Scientist: The target is bacterial aspartate 1-decarboxylase, and the binder is an 84-residue minibinder.

Target sequence: MAYRKMLKSKIHRACVTQADLDYEGSITISPELLKAANILPYEAVNVWNITAGTRFETYAITGEKGSTDICVNGAAAHLVTPGDLVIIASFTQILEEDCAAHEPTVVFVDQFNRLKEIRPERIGVKNKIPCSA

Starting binder: GEAEAMARFMAFKKVLQALRKANPRQKEALLKKRKAELEKLLAGAKAGESGFSPKDQKQEVEDYEGELRHVRLQLRKVQEQLAQ

This is the structural model for those sequences.
């Protein structure tokens, strides 16, 4: 019996609105987005900065209800600039026998971090980009 | 279309970057100014002053509404900070 670390969810192209060095390391995300991405408070997340090309691991904390803020706190604030677009990814352990049925969740937001769409990760759309040409 | 939407996002990014450099009093001033600008822009967008298609007008309105919501929340936070 073996487990595999599998993508659980991602919040796609969210806008970092604040970077705050004076708080403990975390990323502040609204409860609505956390719920949509099935991310619990204090759950570990990876942040992939599309704009700057940096990445780091931190944990989620809950922002205010209805907030459009995404705030990177602590030392990781050096790795972002407000306005940067990021992917916030969560992972989970799935029994190997269950992995074939696993469907990660993608949460799409607009440029002001409002929820647009929740859907399964689609296999093949990006995988068909011809890299061999 | 996308060019106009990108320009609106770039304006939002400029505000976010200016706020990072600002002290709390300066943040309040920037946010009040941007709020007033957005209220005027939103009213113009709702009235169709840009001459866009119905789809692009709807997108313009939604974009200004989204930024205005963000600016209002940030202004409240700064005003609470200044009151302490």
């Amino acid at each position: 019996m073996a487990y595999r670390k599998m993508l659980k969810s991602k919040i796609h192209r969210a806008c970092v609105t604040q970077a705050d060095l004076d708080y403990e390391g975390s990323i502040t995300i609204s409860p609505e987005l956390l719920k949509a991405a099935n991310i619990l408070p204090y759950e570990a997340v990876n942040v992939w900065n599309i704009t700057a090309g940096t990445r780091f691991e931190t944990y989620a904390i809950t922002g205010e209800k209805g907030s459009t803020d995404i705030c990177v706190n602590g030392a990781a604030a050096h790795l972002v600039t407000p306005g940067d677009l990021v992917i916030i990814a969560s992972f989970t352990q799935i029994l190997e026998e269950d992995c074939a049925a696993h469907e990660p969740t993608v949460v799409f937001v607009d440029q002001f971090n409002r929820l647009k769409e929740i859907r399964p990760e689609r296999i093949g759309v990006k995988n068909k980009i011809p890299c061999s040409a | 279309g996308e060019a106009e939407a990108m320009a609106r996002f770039m304006a939002f990014k400029k505000v976010l970057q200016a706020l990072r450099k600002a002290n709390p009093r300066q943040k309040e001033a920037l946010l009040k100014k941007r709020k007033a600008e957005l209220e005027k822009l939103l009213a113009g967008a709702k009235a169709g002053e840009s001459g866009f298609s119905p789809k692009d007008q709807k997108q313009e309105v939604e974009d200004y509404e989204g930024e205005l919501r963000h600016v209002r929340l940030q202004l409240r936070k700064v005003q609470e900070q200044l009151a302490q």

Where do they meet?

Colleague: Mostly on target loops, with a few strand residues. Binder helix 1 lies against the target's Cys15, Thr17, Pro82, Gly83, Gln111 and Phe112. Helix 3 follows the target loop from Glu64 to Asp69 and also reaches Thr17, Phe112 and Arg114. All structures and outcomes here are computed, not measured in an assay.

Scientist: In the first round, is R76K bad news for binding?

Colleague: Neither good nor bad, by prediction. Arg76 on binder helix 3 forms a salt bridge with the target's Glu64, while lysine finds no lasting partner, so that bridge seems dispensable. The starting design remains the reference, the best so far, on which each new mutation is made.

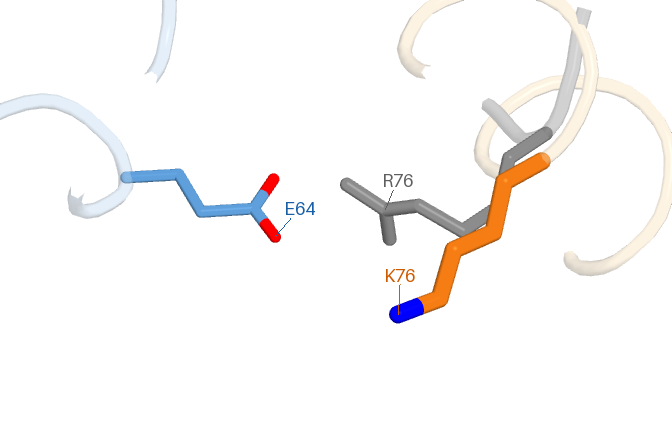
R76K beside target Glu64, with the old side chain gray, the new one orange and target residues blue. Only one of the repeated predictions is pictured each time, with dashes for its possible hydrogen bonds; the text counts only contacts that most of the models share.

Scientist: Is H70Y a gain-of-affinity mutation?

Colleague: Yes, predicted affinity improves, and the reference takes it up. On helix 3, His70 rests against the target's Thr17 and hydrogen-bonds to Thr68. Tyrosine keeps Thr17 but touches and hydrogen-bonds to Asp69 instead. The larger ring may fill this spot better, although binder Arg69, Leu73 and Arg76 lose loop contacts.

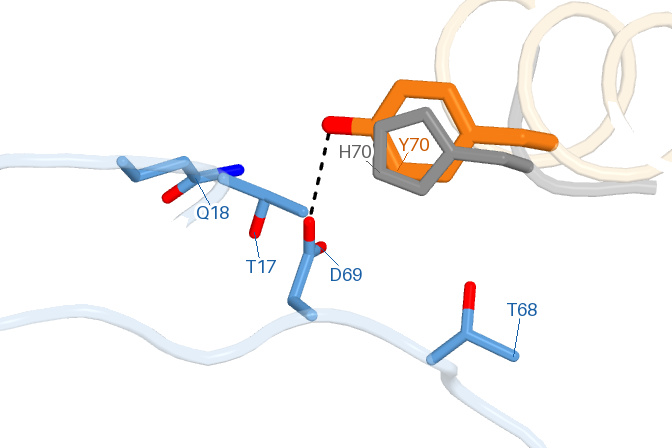
H70Y with target Thr17, Gln18, Thr68 and Asp69.

Scientist: Does L73F make a better or a worse binder?

Colleague: A better one in the prediction, so it is kept. Leu73 on helix 3 only grazes the target's Gly66, whereas phenylalanine lies against Gly66 and Ser67. Such small residues leave the backbone accessible, and a nonpolar side chain with more reach probably covers it better.

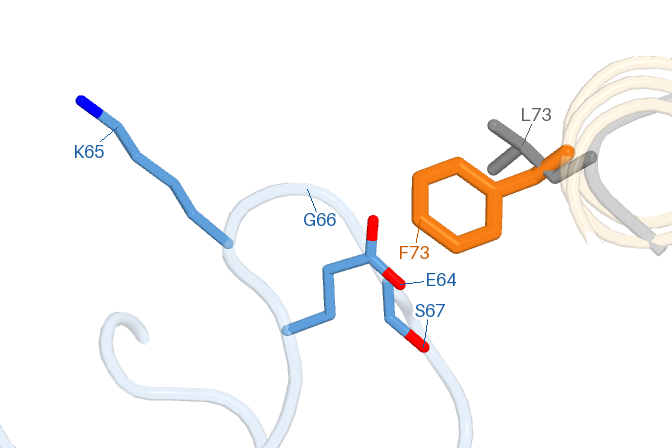
L73F beside the target loop from Glu64 to Ser67.

Scientist: How does Q17F look for binding?

Colleague: Poor; predicted binding deteriorates. Gln17 on helix 1 touches the target's Thr81 and hydrogen-bonds to the backbone of Pro82. Phenylalanine retains the Thr81 contact but cannot make that bond, which likely explains the loss.

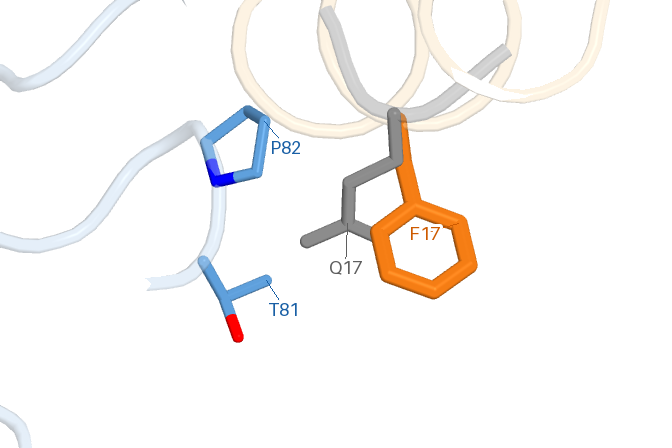
Q17F with target Thr81 and Pro82.

Scientist: Describe how the F9V variant binds compared with the reference.

Colleague: It is predicted to bind more weakly. Phe9 on helix 1 nestles against the target's Cys15, Leu85 and Gln111, while valine just brushes Gln111. It appears too short for this largely nonpolar patch.

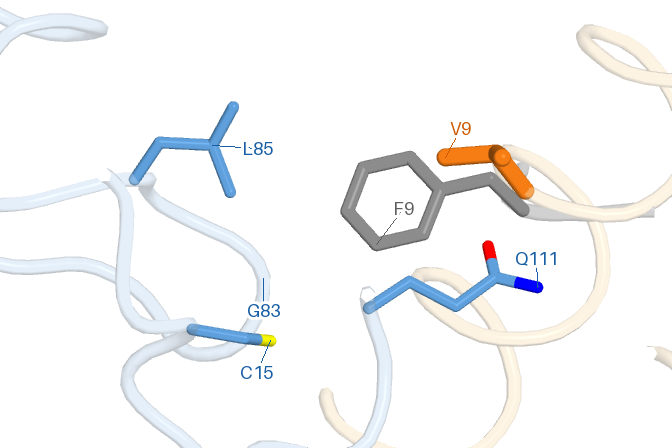
F9V with target Cys15, Leu85 and Gln111.

Scientist: Does F9I make the binder weaker?

Colleague: Yes, weaker as modelled. Isoleucine is larger than valine, yet it too loses the target's Cys15 and Leu85 and hardly reaches Gln111. Hydrophobicity without the ring's reach seems insufficient.

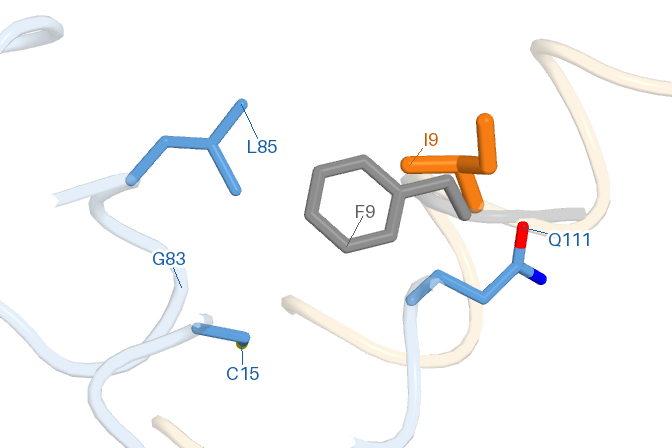
F9I with target Cys15, Leu85 and Gln111.

Scientist: Is L16M+E65Q bad news for binding?

Colleague: Yes, predicted binding is far worse. Leu16 on helix 1 sits against the target's Thr17 and Pro82; methionine keeps both and adds Cys15. Position 65 on helix 3 makes no stable contact either way. Binder Tyr70 loses its hydrogen bond to target Asp69, but the contacts hardly explain so large a drop, and neither mutation can be blamed alone.

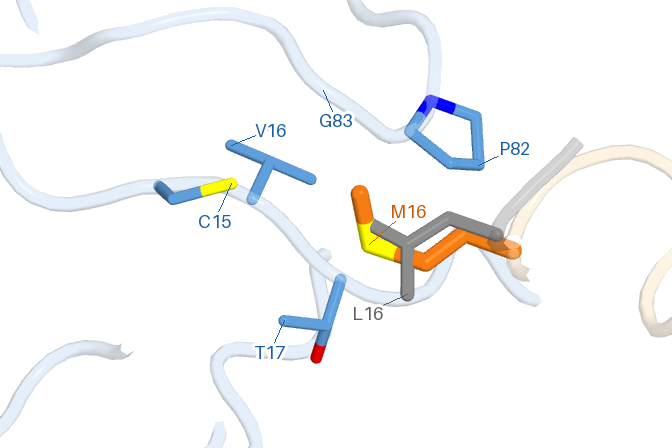
L16M with target Cys15, Thr17 and Pro82.

Scientist: Does Y70R raise affinity?

Colleague: No, it sharply reduces predicted affinity. Tyrosine meets the target's Thr17 and Asp69, but the arginine variant cannot be placed reliably, so its contacts are unknown. A flexible, charged chain is probably a poor substitute for a ring here, even near an aspartate.

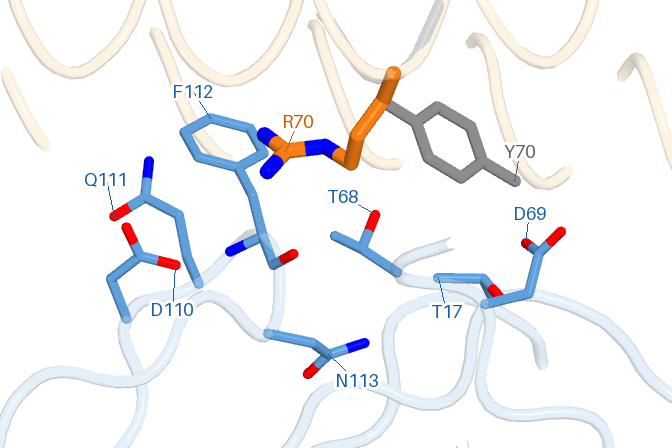
Y70R laid onto the earlier design's pose, with target Thr17, Thr68, Asp69 and Phe112.

Scientist: Is the binder better or worse with E67Y?

Colleague: Far worse, by prediction. Glu67 on helix 3 leans against the target's Phe112, and with tyrosine no dependable arrangement of the complex emerges. Aromatic rings can stack, but there may be no room for another here.

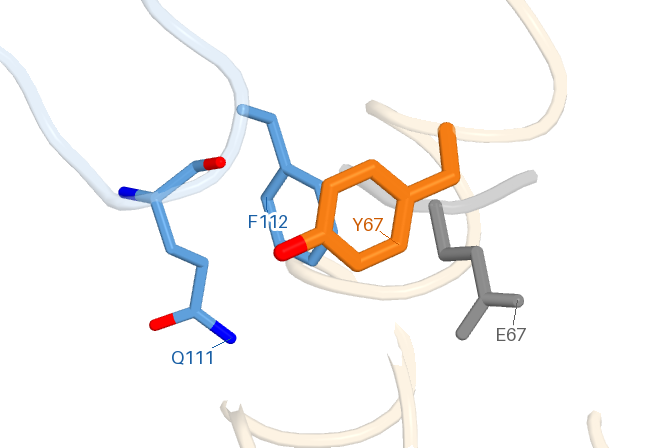
E67Y laid onto the earlier design's pose, with target Gln111 and Phe112.

Scientist: How does F73K look?

Colleague: Very poor; computed binding deteriorates greatly. Phenylalanine covers the target's Gly66 and Ser67, whereas lysine leaves the binder's placement uncertain. Putting a charge where a nonpolar group covers the loop may be costly.

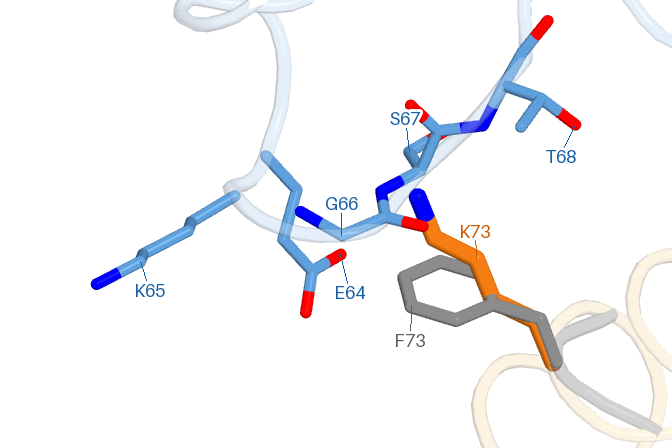
F73K laid onto the earlier design's pose, with target Glu64 through Thr68.

Scientist: How does the L16G variant compare with the reference?

Colleague: It is expected to bind far more weakly, and its position on the target is unresolved. Glycine removes the side chain that meets the target's Thr17 and Pro82, and may also destabilize helix 1.

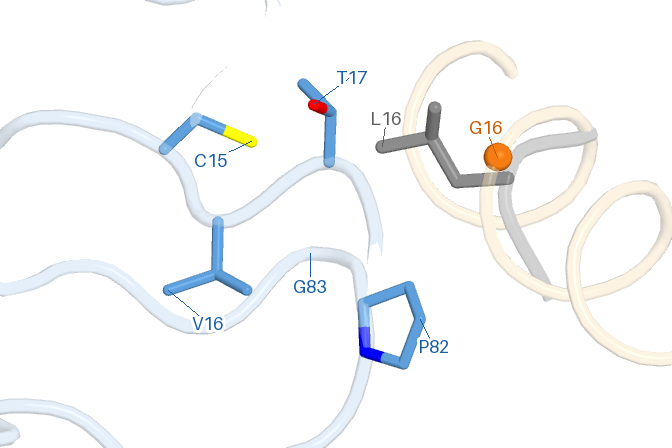
L16G laid onto the earlier design's pose, with target Cys15, Thr17 and Pro82.

Scientist: Does R20H weaken the binder?

Colleague: No, it is predicted to strengthen it, and joins H70Y+L73F in the reference. Arg20 on helix 1 touches the target's Pro82; histidine touches Ala19 as well. A compact side chain without arginine's positive charge may suit this spot, though the added contact need not be the cause.

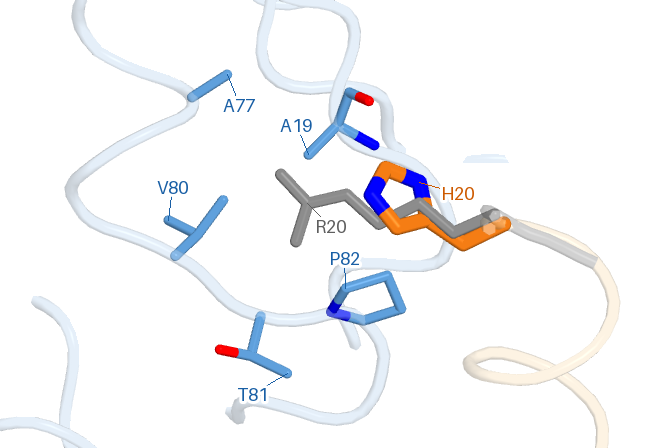
R20H with target Ala19, Thr81 and Pro82.

Scientist: Is E62S+R69H bad news for binding?

Colleague: No, the prediction is good news, and both helix 3 mutations carry forward. Glu62 only skims the target's Arg114, while serine hydrogen-bonds to it through both backbone and side chain. Arg69 grazes the target's Gly66, Thr68 and Arg114, while histidine hydrogen-bonds to the Gly66 backbone. Binder Tyr70 and Gln74 lose their hydrogen bonds to target Asp69. The new bonds may outweigh those losses, but this round cannot apportion the credit.

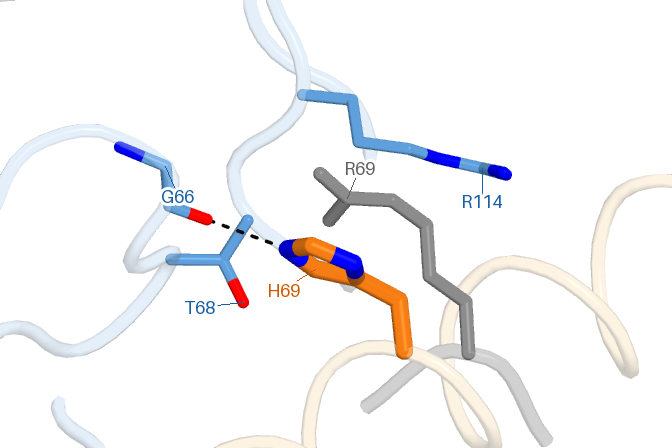
R69H with target Gly66, Thr68 and Arg114.

Scientist: Is K14R a gain-of-affinity mutation?

Colleague: No, predicted affinity is about the same, so Lys14 stays. Neither side chain at this helix 1 position steadily engages the target, and the charge is conserved.

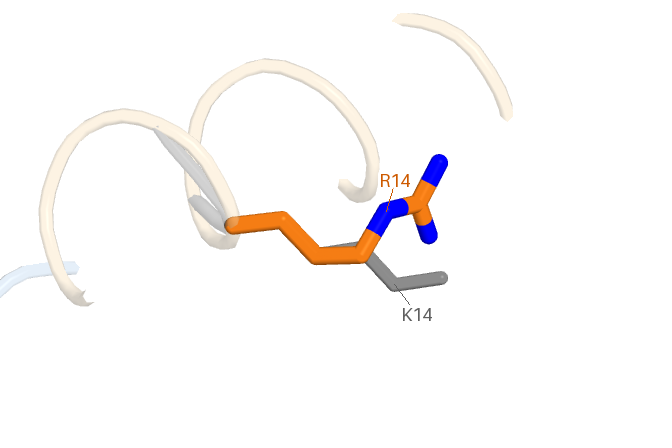
K14R, with no target residue close enough to be drawn.

Scientist: Does F9D+F73V give a better or a worse binder?

Colleague: A worse one, as computed. Aspartate at binder position 9 loses the target's Cys15 and Leu85 and scarcely meets Gln111. Phe73 by now covers the target's Glu64, Gly66 and Ser67, while valine only brushes Ser67. Both mutations plausibly cost packing that new polar contacts elsewhere do not repay, but their effects cannot be separated.

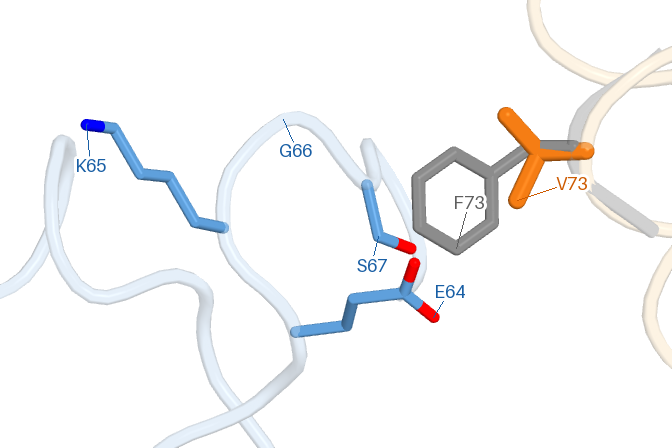
F73V beside target Glu64 through Ser67.

Scientist: How does Q74K look for binding?

Colleague: Unremarkable, with predicted binding about level, so Gln74 stays on helix 3. Lysine preserves its hydrogen bond to the target's Gln18 and adds a salt bridge with Asp69. The cost of stripping water from the charges may cancel the benefit.

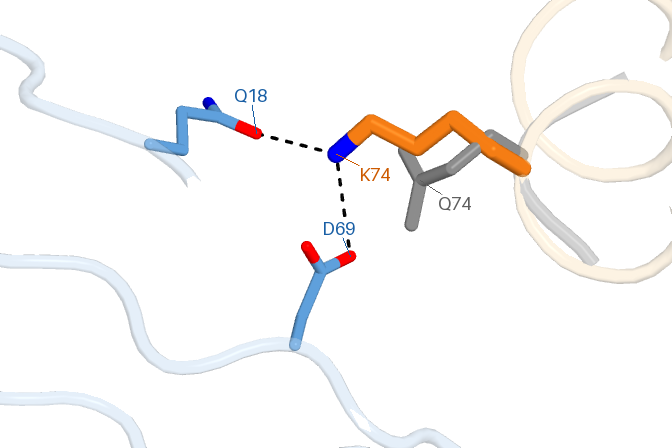
Q74K with target Gln18 and Asp69.

Scientist: Describe how the L16V variant binds relative to the reference.

Colleague: More weakly, in the prediction. Valine still meets the target's Thr17 and Pro82, but binder Gln17 loses target Thr81, Tyr70 comes off target Asp69, and Gln74 switches from target Gln18 to Asp69. Shorter and less suited to a helix, valine may alter how the binder sits.

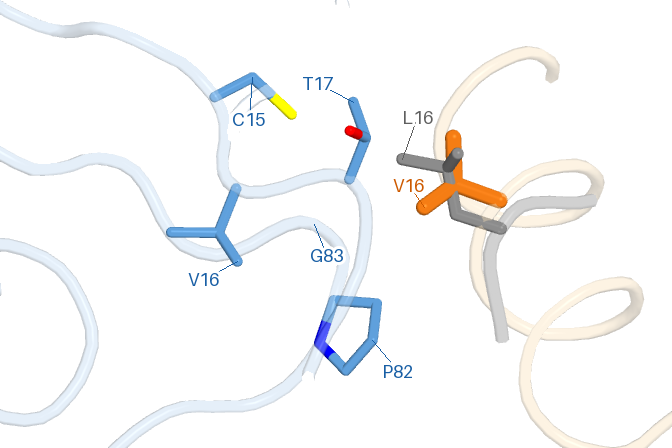
L16V with target Cys15, Thr17 and Pro82.

Scientist: Does H20D make the binder weaker?

Colleague: No, modelled binding is essentially unchanged, and His20 stays. Aspartate keeps the target's Pro82 but loses Ala19. That suggests the earlier gain owes more to shedding arginine's length or charge than to touching Ala19.

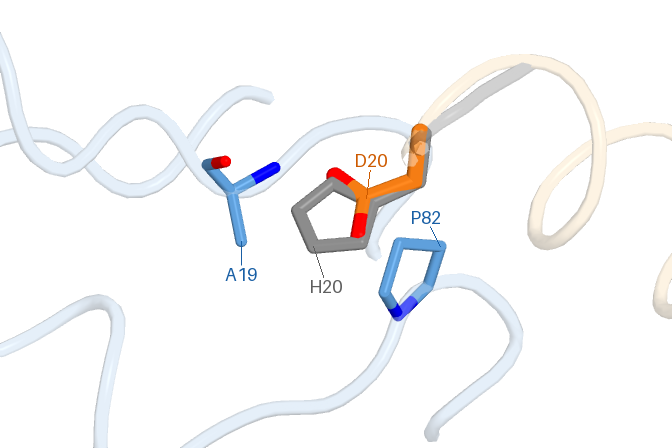
H20D with target Ala19 and Pro82.

Scientist: Is F73M bad news for binding?

Colleague: Neither good nor bad, by prediction, so Phe73 stays. Methionine covers the same target residues, Glu64, Gly66 and Ser67. Nonpolar reach seems to matter here more than aromaticity.

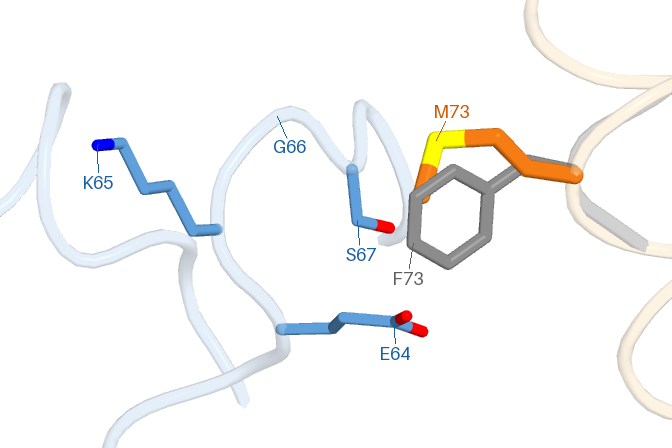
F73M beside target Glu64 through Ser67.

Scientist: Which design is best overall?

Colleague: The one carrying R20H+E62S+R69H+H70Y+L73F. It is predicted to bind far better than the start, and its interface is modelled with confidence.

Final binder: GEAEAMARFMAFKKVLQALHKANPRQKEALLKKRKAELEKLLAGAKAGESGFSPKDQKQEVSDYEGELHYVRFQLRKVQEQLAQ

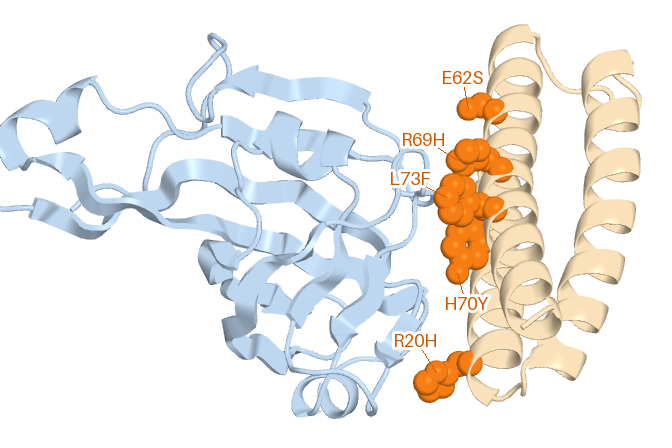
The whole final complex, with the target pale blue, the binder pale orange and side chains that differ from the start as orange spheres.

Scientist: What does this target want from a binder?

Colleague: On binder helix 1, the predictions favor phenylalanine at 9 against the target's Cys15, Leu85 and Gln111, leucine at 16 against Thr17 and Pro82, and glutamine at 17 to bond with the Pro82 backbone. At 20, they prefer histidine or aspartate to arginine.

On helix 3, they favor tyrosine at 70 against the target's Thr17 and Asp69, phenylalanine or methionine at 73 over Gly66 and Ser67, and keeping glutamate at 67 beside Phe112. Serine at 62 and histidine at 69 are favored as a pair, bonding to the target's Arg114 and Gly66.

They argue against shrinking binder positions 9 or 16, placing a positive charge at 70 or 73, or putting a large ring at 17 or 67. Adding a salt bridge at 74 or losing one at 76 changes little, so predicted binding appears to depend more on well-fitted packing and particular hydrogen bonds than on extra charge pairs.